# Editing a nanobody against a bacterial nucleotidyltransferase domain

The target was a polymerase beta nucleotidyltransferase domain-containing protein from Gammaproteobacteria, possibly represented here by a single domain. Its site was a largely helical surface, with hydrophobic side chains flanked by charged ones and loops at the edge.

Target: MNDPIINGLISLAQKDNDIAALWLYGSRAKGNFSAESDYDLAVLFNNRIADKLDSRLRPELLAIDWRSSFQNRKLELSILDVNQVMIPLAFNAINGKLLYSNDKGLRMCAEAIICSKAELDFKHNNL

Starting nanobody: DVQLVESGGGLVHPGGSLRLSCAASGRTSSIYSTGWFRQAPGKDREFVAAISWSGDDTYYADSVQGRFTISRDNDKNSVYLQMNSLKPEDTAVYYCAARDRRRSFSSGRIFAYWGRGTQVTVSS

Co-folded model of the target and the binder:
Amino acid sequence: MNDPIINGLISLAQKDNDIAALWLYGSRAKGNFSAESDYDLAVLFNNRIADKLDSRLRPELLAIDWRSSFQNRKLELSILDVNQVMIPLAFNAINGKLLYSNDKGLRMCAEAIICSKAELDFKHNNL
Amino acid sequence: DVQLVESGGGLVHPGGSLRLSCAASGRTSSIYSTGWFRQAPGKDREFVAAISWSGDDTYYADSVQGRFTISRDNDKNSVYLQMNSLKPEDTAVYYCAARDRRRSFSSGRIFAYWGRGTQVTVSS
């Protein structure tokens, strides 16, 4: 990816001590996109927030602060937490493009869990 | 350190408007995104709205989308919540809260600074 926005997002993730991994998914990850297409991002956090409300807000607050870090105020981006969304969405996200990872073990463990749960859901729905 | 003080609460009839203010003092350079929360008696704390550190982006709870507007005045170190079309279910104590720039995890919370709250009552 030779996208200045993607490079900026990687830099922001590198500066955040709480982020273990960053993925791009959706149309931009699939290569079927325009200049106006959204940036659909997924993050794996390396620490747990016990308060449920704070935990749910965490990716949303990250998104508004990340959008504010770019000169283009028309930038459309969204961020999900792979450990908090429904399994089909988490599975789709981790099968996008890995942009950044600073803890391979934690990331691979999270991916294995998501894949295992997605396989279980698929089998259940097909019975 | 950082202190947040809310003001602008009060009693208003349904359909009315109020504007809440959150003034920050102290080490205001440590403040990142800032938001409003509310809590009615006997209910859990509820997210209302948040605004980015620059003021350029916002996020709203579904229950207030289109009625409430959060804004920021960096010259005054203040964040505002314009509340229009108020309903009885908006009655609560409203709290201002802000993240620390470093995203500290030590307390198990993402909002490091909290105000004392201001009462909003929507009643006939």
């Amino acid at each position: 990816m030779n996208d200045p926005i993607i490079n900026g997002l990687i830099s922001l993730a590198q500066k955040d001590n709480d982020i273990a991994a960053l993925w791009l998914y959706g149309s931009r990850a699939k290569g079927n996109f325009s200049a106006e297409s959204d940036y659909d991002l997924a993050v794996l956090f390396n620490n747990r927030i016990a308060d449920k409300l704070d935990s749910r807000l965490r990716p949303e607050l990250l998104a508004i602060d990340w959008r504010s870090s770019f000169q283009n105020r028309k930038l459309e981006l969204s961020i999900l937490d792979v450990n908090q969304v429904m399994i089909p969405l988490a599975f789709n996200a981790i099968n996008g493009k890995l942009l950044y990872s600073n803890d391979k073990g934690l990331r691979m463990c999270a991916e294995a869990i998501i894949c295992s749960k997605a396989e279980l859901d698929f089998k259940h729905n097909n019975l | 350190d950082v202190q947040l003080v809310e003001s602008g609460g009060g009693l208003v009839h349904p359909g009315g408007s109020l504007r809440l203010s959150c003034a920050a003092s102290g080490r205001t350079s440590s403040i990142y995104s800032t938001g409003w929360f509310r809590q009615a008696p006997g209910k859990d704390r509820e997210f209302v709205a948040a605004i980015s550190w620059s003021g350029d982006d916002t996020y709203y709870a579904d229950s207030v989308q289109g009625r409430f507007t959060i804004s920021r005045d960096n010259d005054k170190n203040s964040v505002y919540l314009q509340m229009n079309s108020l309903k009885p279910e908006d009655t609560a104590v409203y709290y201002c809260a802000a993240r620390d720039r470093r995203r500290s995890f030590s307390s198990g919370r993402i909002f490091a600074y909290w105000g004392r709250g201001t009462q909003v009552t929507v009643s006939s």

Structures and binding changes alike were computed, and nothing was measured in the laboratory. Residues are numbered sequentially along each chain, not by an antibody scheme.

At the start, the nanobody's framework residues Phe37 and Phe47 covered target Leu53 and Leu57. CDR1 met target Asp65, CDR2 reached toward Ile64, Arg67 and Ser68, and CDR3 spanned Asn47 to Asp65. Each round edited the best nanobody so far, called the reference, and was compared with it.

## Round 1: R103N + F105Y

In CDR3, Arg103 grazed target Asp18, while Phe105 rested on target Asn47 and Ile49. Computed binding was essentially unchanged, and the reference stayed. Asn103 hydrogen-bonded to target Asp18, and Tyr105 lay against target Asp18, Ile49 and Arg58, hydrogen-bonding to the last. These bonds may only have offset the cost of burying polar groups.

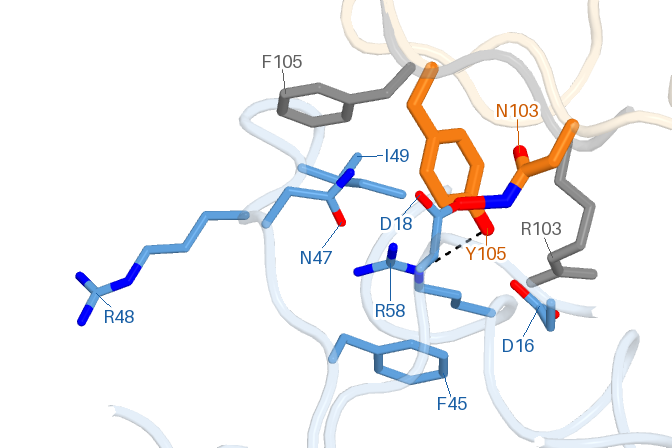
R103N + F105Y near target Asp18, Asn47, Ile49 and Arg58, with old side chains gray, new ones orange and target residues blue. Dashes in these pictures mark polar contacts in a single prediction; only those that persist from model to model count as bonds in the text.

## Round 2: S52G + F111D

Ser52 in CDR2 touched target Ile64 and Asp65 and hydrogen-bonded to Ser68; Phe111 in CDR3 leaned on target Leu61. The pair ranked far worse, with no reliable bound arrangement. Losing the hydroxyl or placing a charge beside a leucine could each have been responsible.

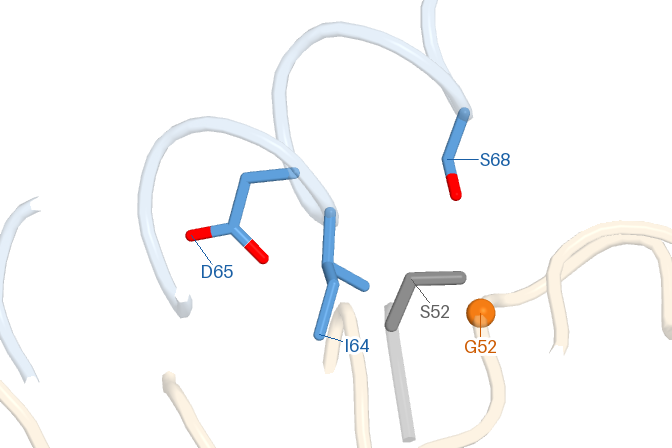
S52G beside target Ile64, Asp65 and Ser68.

## Round 3: Y59S + R109L

Tyr59 in CDR2 lay over target Leu57 and Glu60, and Arg109 in CDR3 touched target Asp51. The variant fell far behind in the prediction and could not be placed confidently. It had given up both a broad ring and a positive charge near an acid, and either may have mattered.

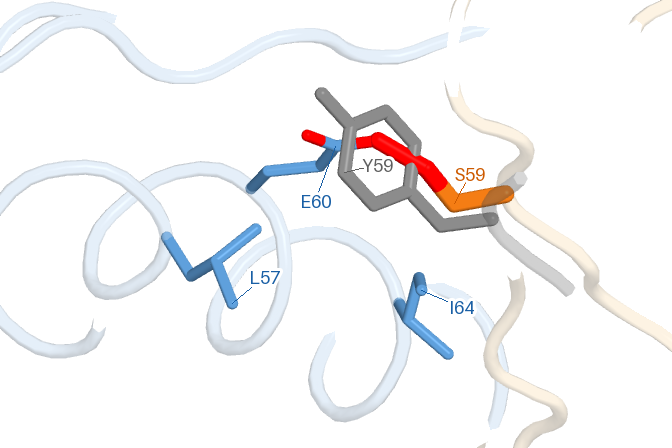
Y59S with target Leu57, Glu60 and Ile64.

## Round 4: A50N + Y59F

Ala50 in CDR2 only brushed target Leu61 and Ile64, next to Tyr59's contact with target Leu57 and Glu60. Computed binding dropped sharply, leaving the complex uncertain. Asparagine may have been too large or polar for this greasy spot, or the tyrosine hydroxyl may have been needed.

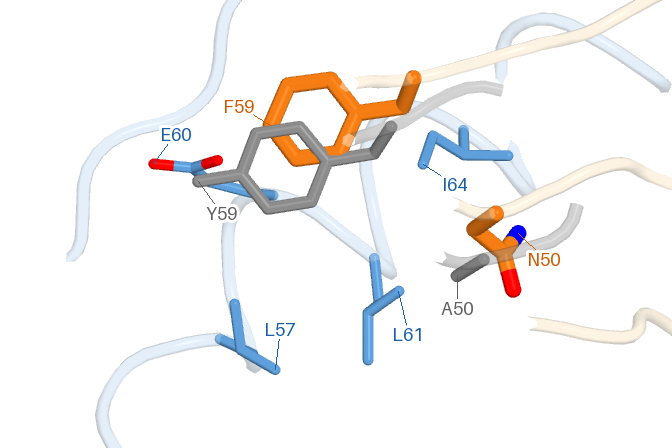
A50N + Y59F near target Leu57, Glu60, Leu61 and Ile64.

## Round 5: R103I + I110T

Arg103 was marginal to the interface, near target Asp18. Ile110 in CDR3 nestled among target Ile49, Asp54, Arg58 and Leu61, its backbone hydrogen-bonded to Asp54. The variant underperformed badly in silico and yielded no dependable structure. A smaller, polar threonine plausibly filled this niche poorly, although the edits were not separated.

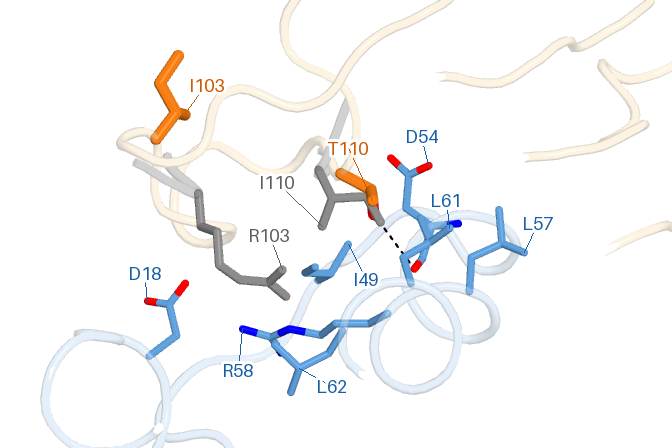
R103I + I110T with target Asp18, Ile49, Asp54, Arg58 and Leu61.

## Round 6: A50L + R99Y

Ala50 sat at the margin of target Leu61 and Ile64. Arg99 in CDR3 lay along target Leu61 and formed a salt bridge with Asp65. By the score, the pair was far inferior, and its placement was unresolved. Crowding by leucine and loss of the charge pair were both possible causes.

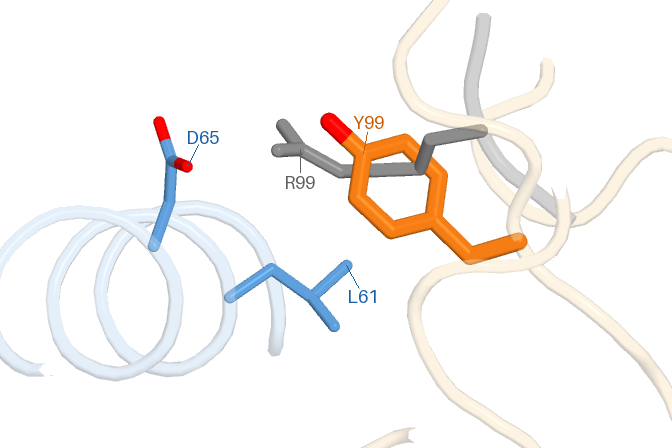
R99Y beside target Leu61 and Asp65.

## Round 7: R99M + F111W

Arg99 and Phe111 both touched target Leu61, with the arginine also pairing with target Asp65. This variant ranked much worse, again without a credible complex. Methionine could not preserve the salt bridge, and tryptophan may have been too bulky.

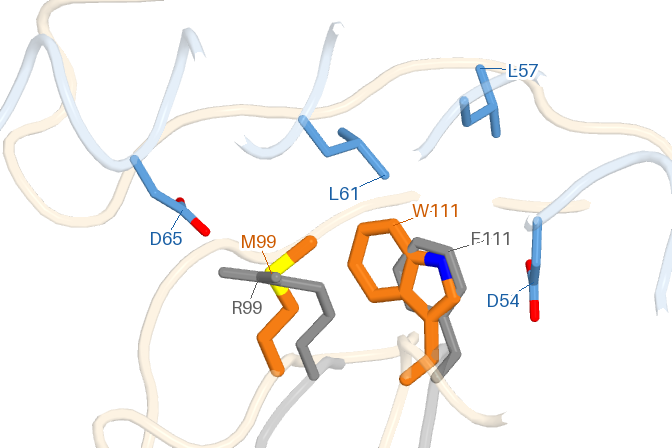
R99M + F111W near target Leu57, Leu61 and Asp65.

## Round 8: F105Y + I110L

Phe105 touched target Asn47 and Ile49, while Ile110 occupied the niche of target Ile49, Asp54, Arg58 and Leu61. Computed binding went up, and both edits entered the reference. Tyr105 added contact with target Arg48. Leu110 kept the backbone bond to target Asp54 and packed on Leu57 in preference to Leu61. Leucine's branching may have fitted better, as F105Y had been part of a neutral pair earlier, but neither edit was tested alone.

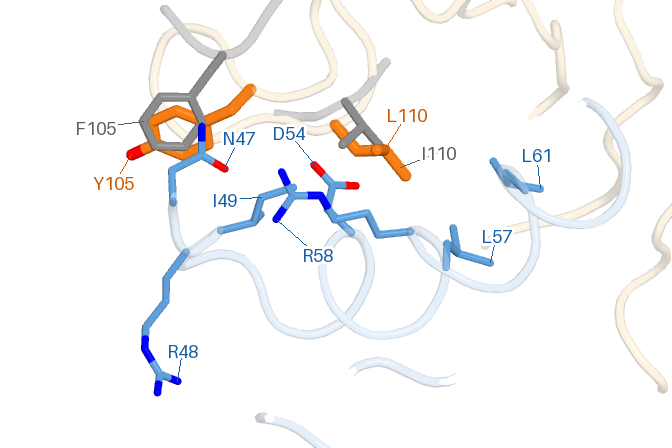
F105Y + I110L with target Asn47, Arg48, Ile49, Asp54, Leu57 and Arg58.

## Round 9: L110F

Leu110 sat against target Ile49, Asp54, Leu57 and Arg58. Phenylalanine came out far behind in the prediction, with no trustworthy binding geometry. This single edit suggested that hydrophobicity was not enough, and that the niche could not accommodate a rigid ring.

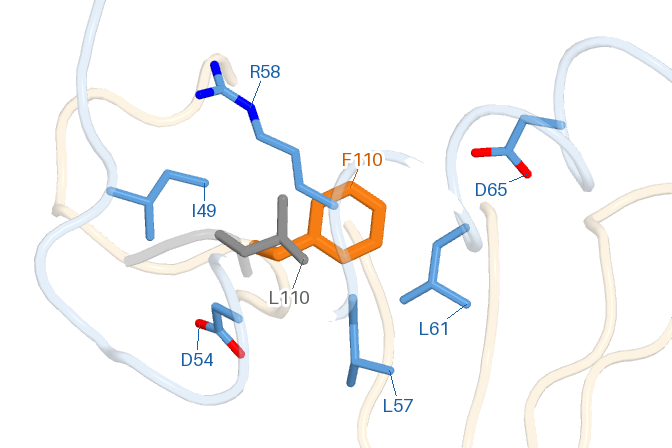
L110F among target Ile49, Asp54, Leu57, Arg58 and Leu61.

## Round 10: D57S

The nanobody's Asp57, in CDR2, touched target Ile64; its initial salt bridge to target Arg67 was absent from the current reference. Serine outperformed it in silico and was carried forward. Ser57 contacted both target Ile64 and Arg67, although nanobody Phe47 lost target Leu53, and nanobody Ser52 and Trp53 lost contacts with target Asp65. A small neutral residue was probably easier to seat beside isoleucine than an unpaired carboxylate.

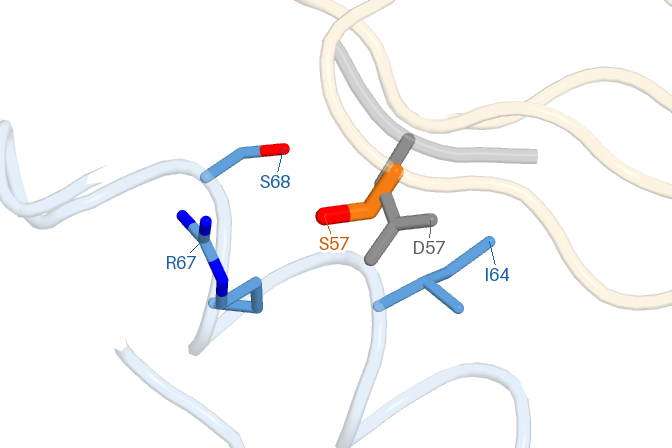
D57S beside target Ile64, Arg67 and Ser68.

## Round 11: S104N + S107G

In CDR3, Ser104 skimmed target Asp18, and Ser107 had no lasting contact. The pair ranked better and became the reference. Asn104 hydrogen-bonded to target Asp16 and Asp18, while Gly107 still made no stable contact.

Nearby, nanobody Tyr105 gained a hydrogen bond to target Asn47, and Arg109 a salt bridge to target Asp51. Tyr105 gave up contacts it had made in the previous reference, a backbone bond to target Asp18 and packing on Arg58, and Leu110 lost a contact with target Leu61. The longer amide may have reached the acids more easily, or glycine may have let the loop resettle.

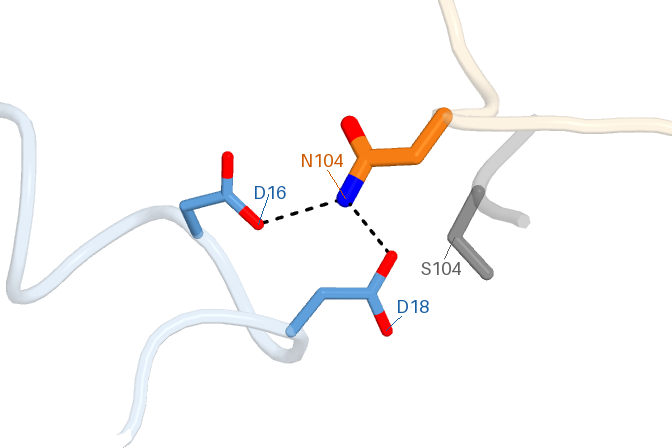
S104N with target Asp16 and Asp18.

## Round 12: S57Y

The nanobody's Ser57 lay against target Ile64 and Arg67. With tyrosine there, computed binding went down, so serine stayed. The ring also reached target Ser68, and some contacts appeared elsewhere, but nanobody Asn104, Tyr105 and Arg109 lost contacts with target Asp16, Asn47 and Asp51, respectively. The extra bulk may have shifted the nanobody at the expense of CDR3.

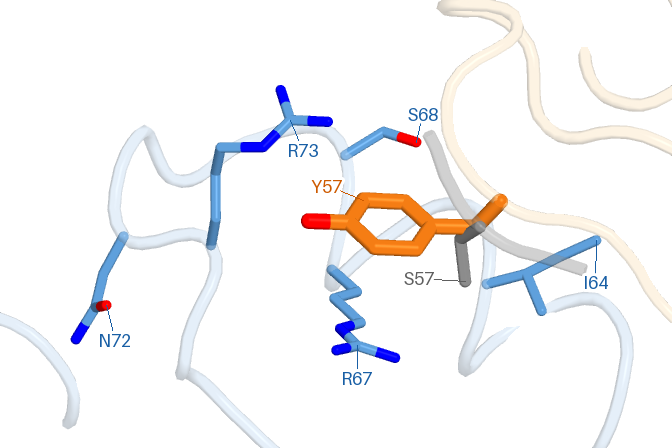
S57Y near target Ile64, Arg67, Ser68 and Arg73.

## Round 13: F111S

Phe111 rested on target Leu61. Serine was far inferior by the score, and no convincing complex emerged. The ring was evidently important despite its modest contact, perhaps for covering the leucine or supporting CDR3.

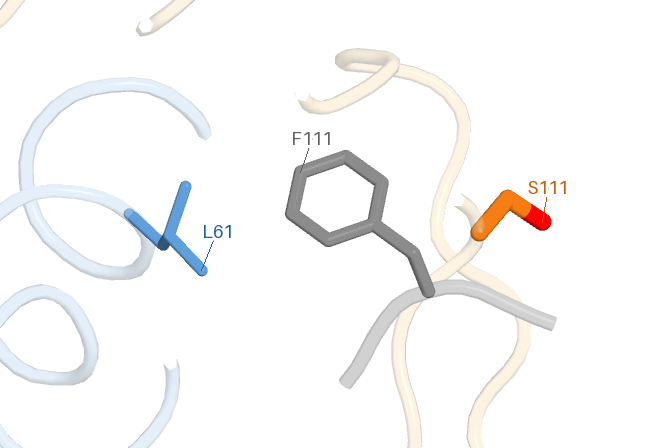
F111S beside target Leu61.

## Round 14: Y105N + L110H

Tyr105 touched target Asp18 and hydrogen-bonded to Asn47, while Leu110 lay among target Ile49, Asp54, Leu57 and Arg58. The variant underperformed by a wide margin in silico. Asn105 merely grazed target Asp16 and Asp18, and His110 held no consistent contact. Nanobody Asn104 lost its hydrogen bonds, and Arg109 its packing on target Asp51. Replacing both packing residues with polar ones apparently loosened the whole loop.

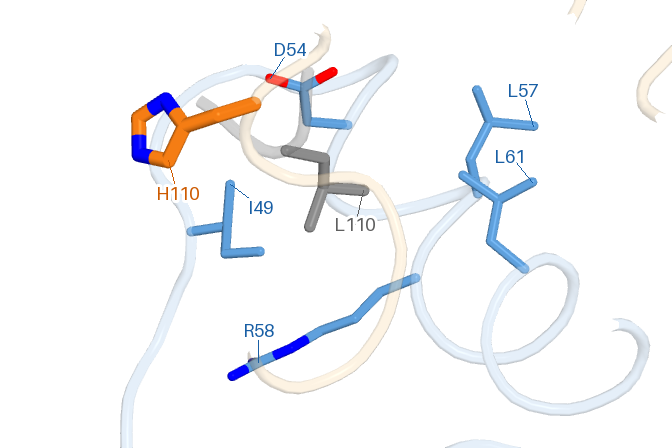
L110H with target Ile49, Asp54, Leu57, Arg58 and Leu61.

## Round 15: N104Y + R109N

Asn104 hydrogen-bonded to target Asp16 and Asp18, and Arg109 formed salt bridges with target Asp51 and Asp54. The pair came out behind in the prediction and was not kept. Tyr104 rested on target Asn17, and Asn109 scarcely reached target Asp54. Renewed packing of nanobody Leu110 on target Leu61 seemingly could not compensate for the lost bonds to these acids.

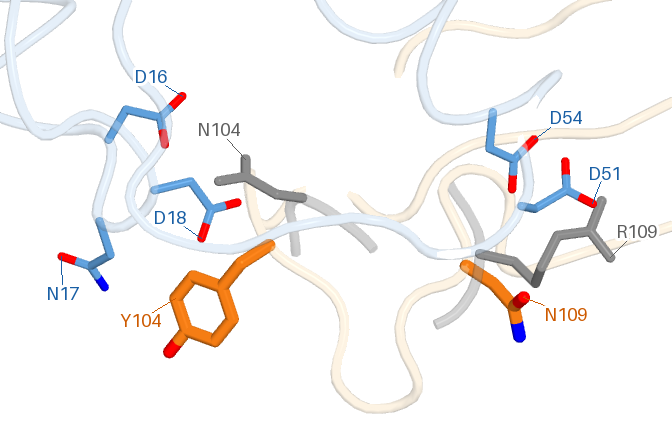
N104Y + R109N near target Asp16, Asn17, Asp18, Asp51 and Asp54.

## What the target wants from a binder

The best design was the reference from round 11, carrying D57S + S104N + F105Y + S107G + I110L. Its predicted binding ranked far better than that of the start, with a confidently modelled interface.

Final nanobody: DVQLVESGGGLVHPGGSLRLSCAASGRTSSIYSTGWFRQAPGKDREFVAAISWSGDSTYYADSVQGRFTISRDNDKNSVYLQMNSLKPEDTAVYYCAARDRRRNYSGGRLFAYWGRGTQVTVSS

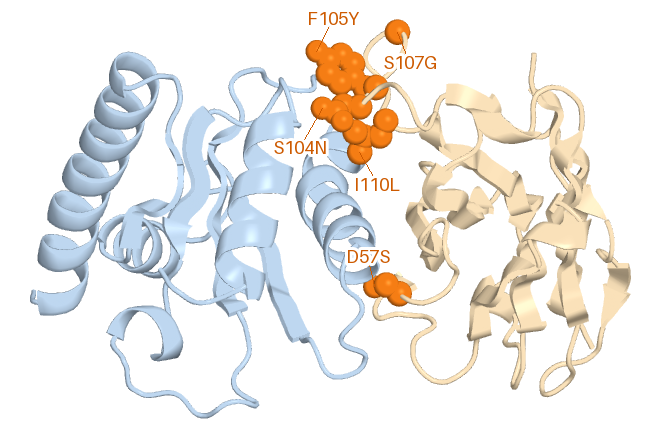
The final complex, with the target pale blue, the nanobody pale orange and side chains that differ from the start as orange spheres.

The predictions favored closely fitted hydrophobic cover at the centre of the site. Nanobody Leu110 lay against target Ile49, Leu57 and Arg58 with its backbone bonded to Asp54, Phe111 covered target Leu61, and Phe37 and Phe47 shared target Leu57.

Around this centre, they favored positive charges and hydrogen-bond donors facing the target's acids: nanobody Arg99 and Ser33 for Asp65, Arg109 for Asp51 and Asp54, and Asn104 for Asp16 and Asp18. Nanobody Tyr105 bonded to target Asn47, and Tyr59 lay on target Glu60. Small polar residues suited CDR2, with Ser52 and Ser54 bonding to target Ser68 and Ser57 sitting beside target Ile64.

Single edits argued against phenylalanine at nanobody position 110, serine at 111, and tyrosine or aspartate at 57. Paired edits, which could not assign blame, also cautioned against polar residues at 110, enlarging Ala50, and replacing Ser52, Tyr59, Arg99 or Arg109.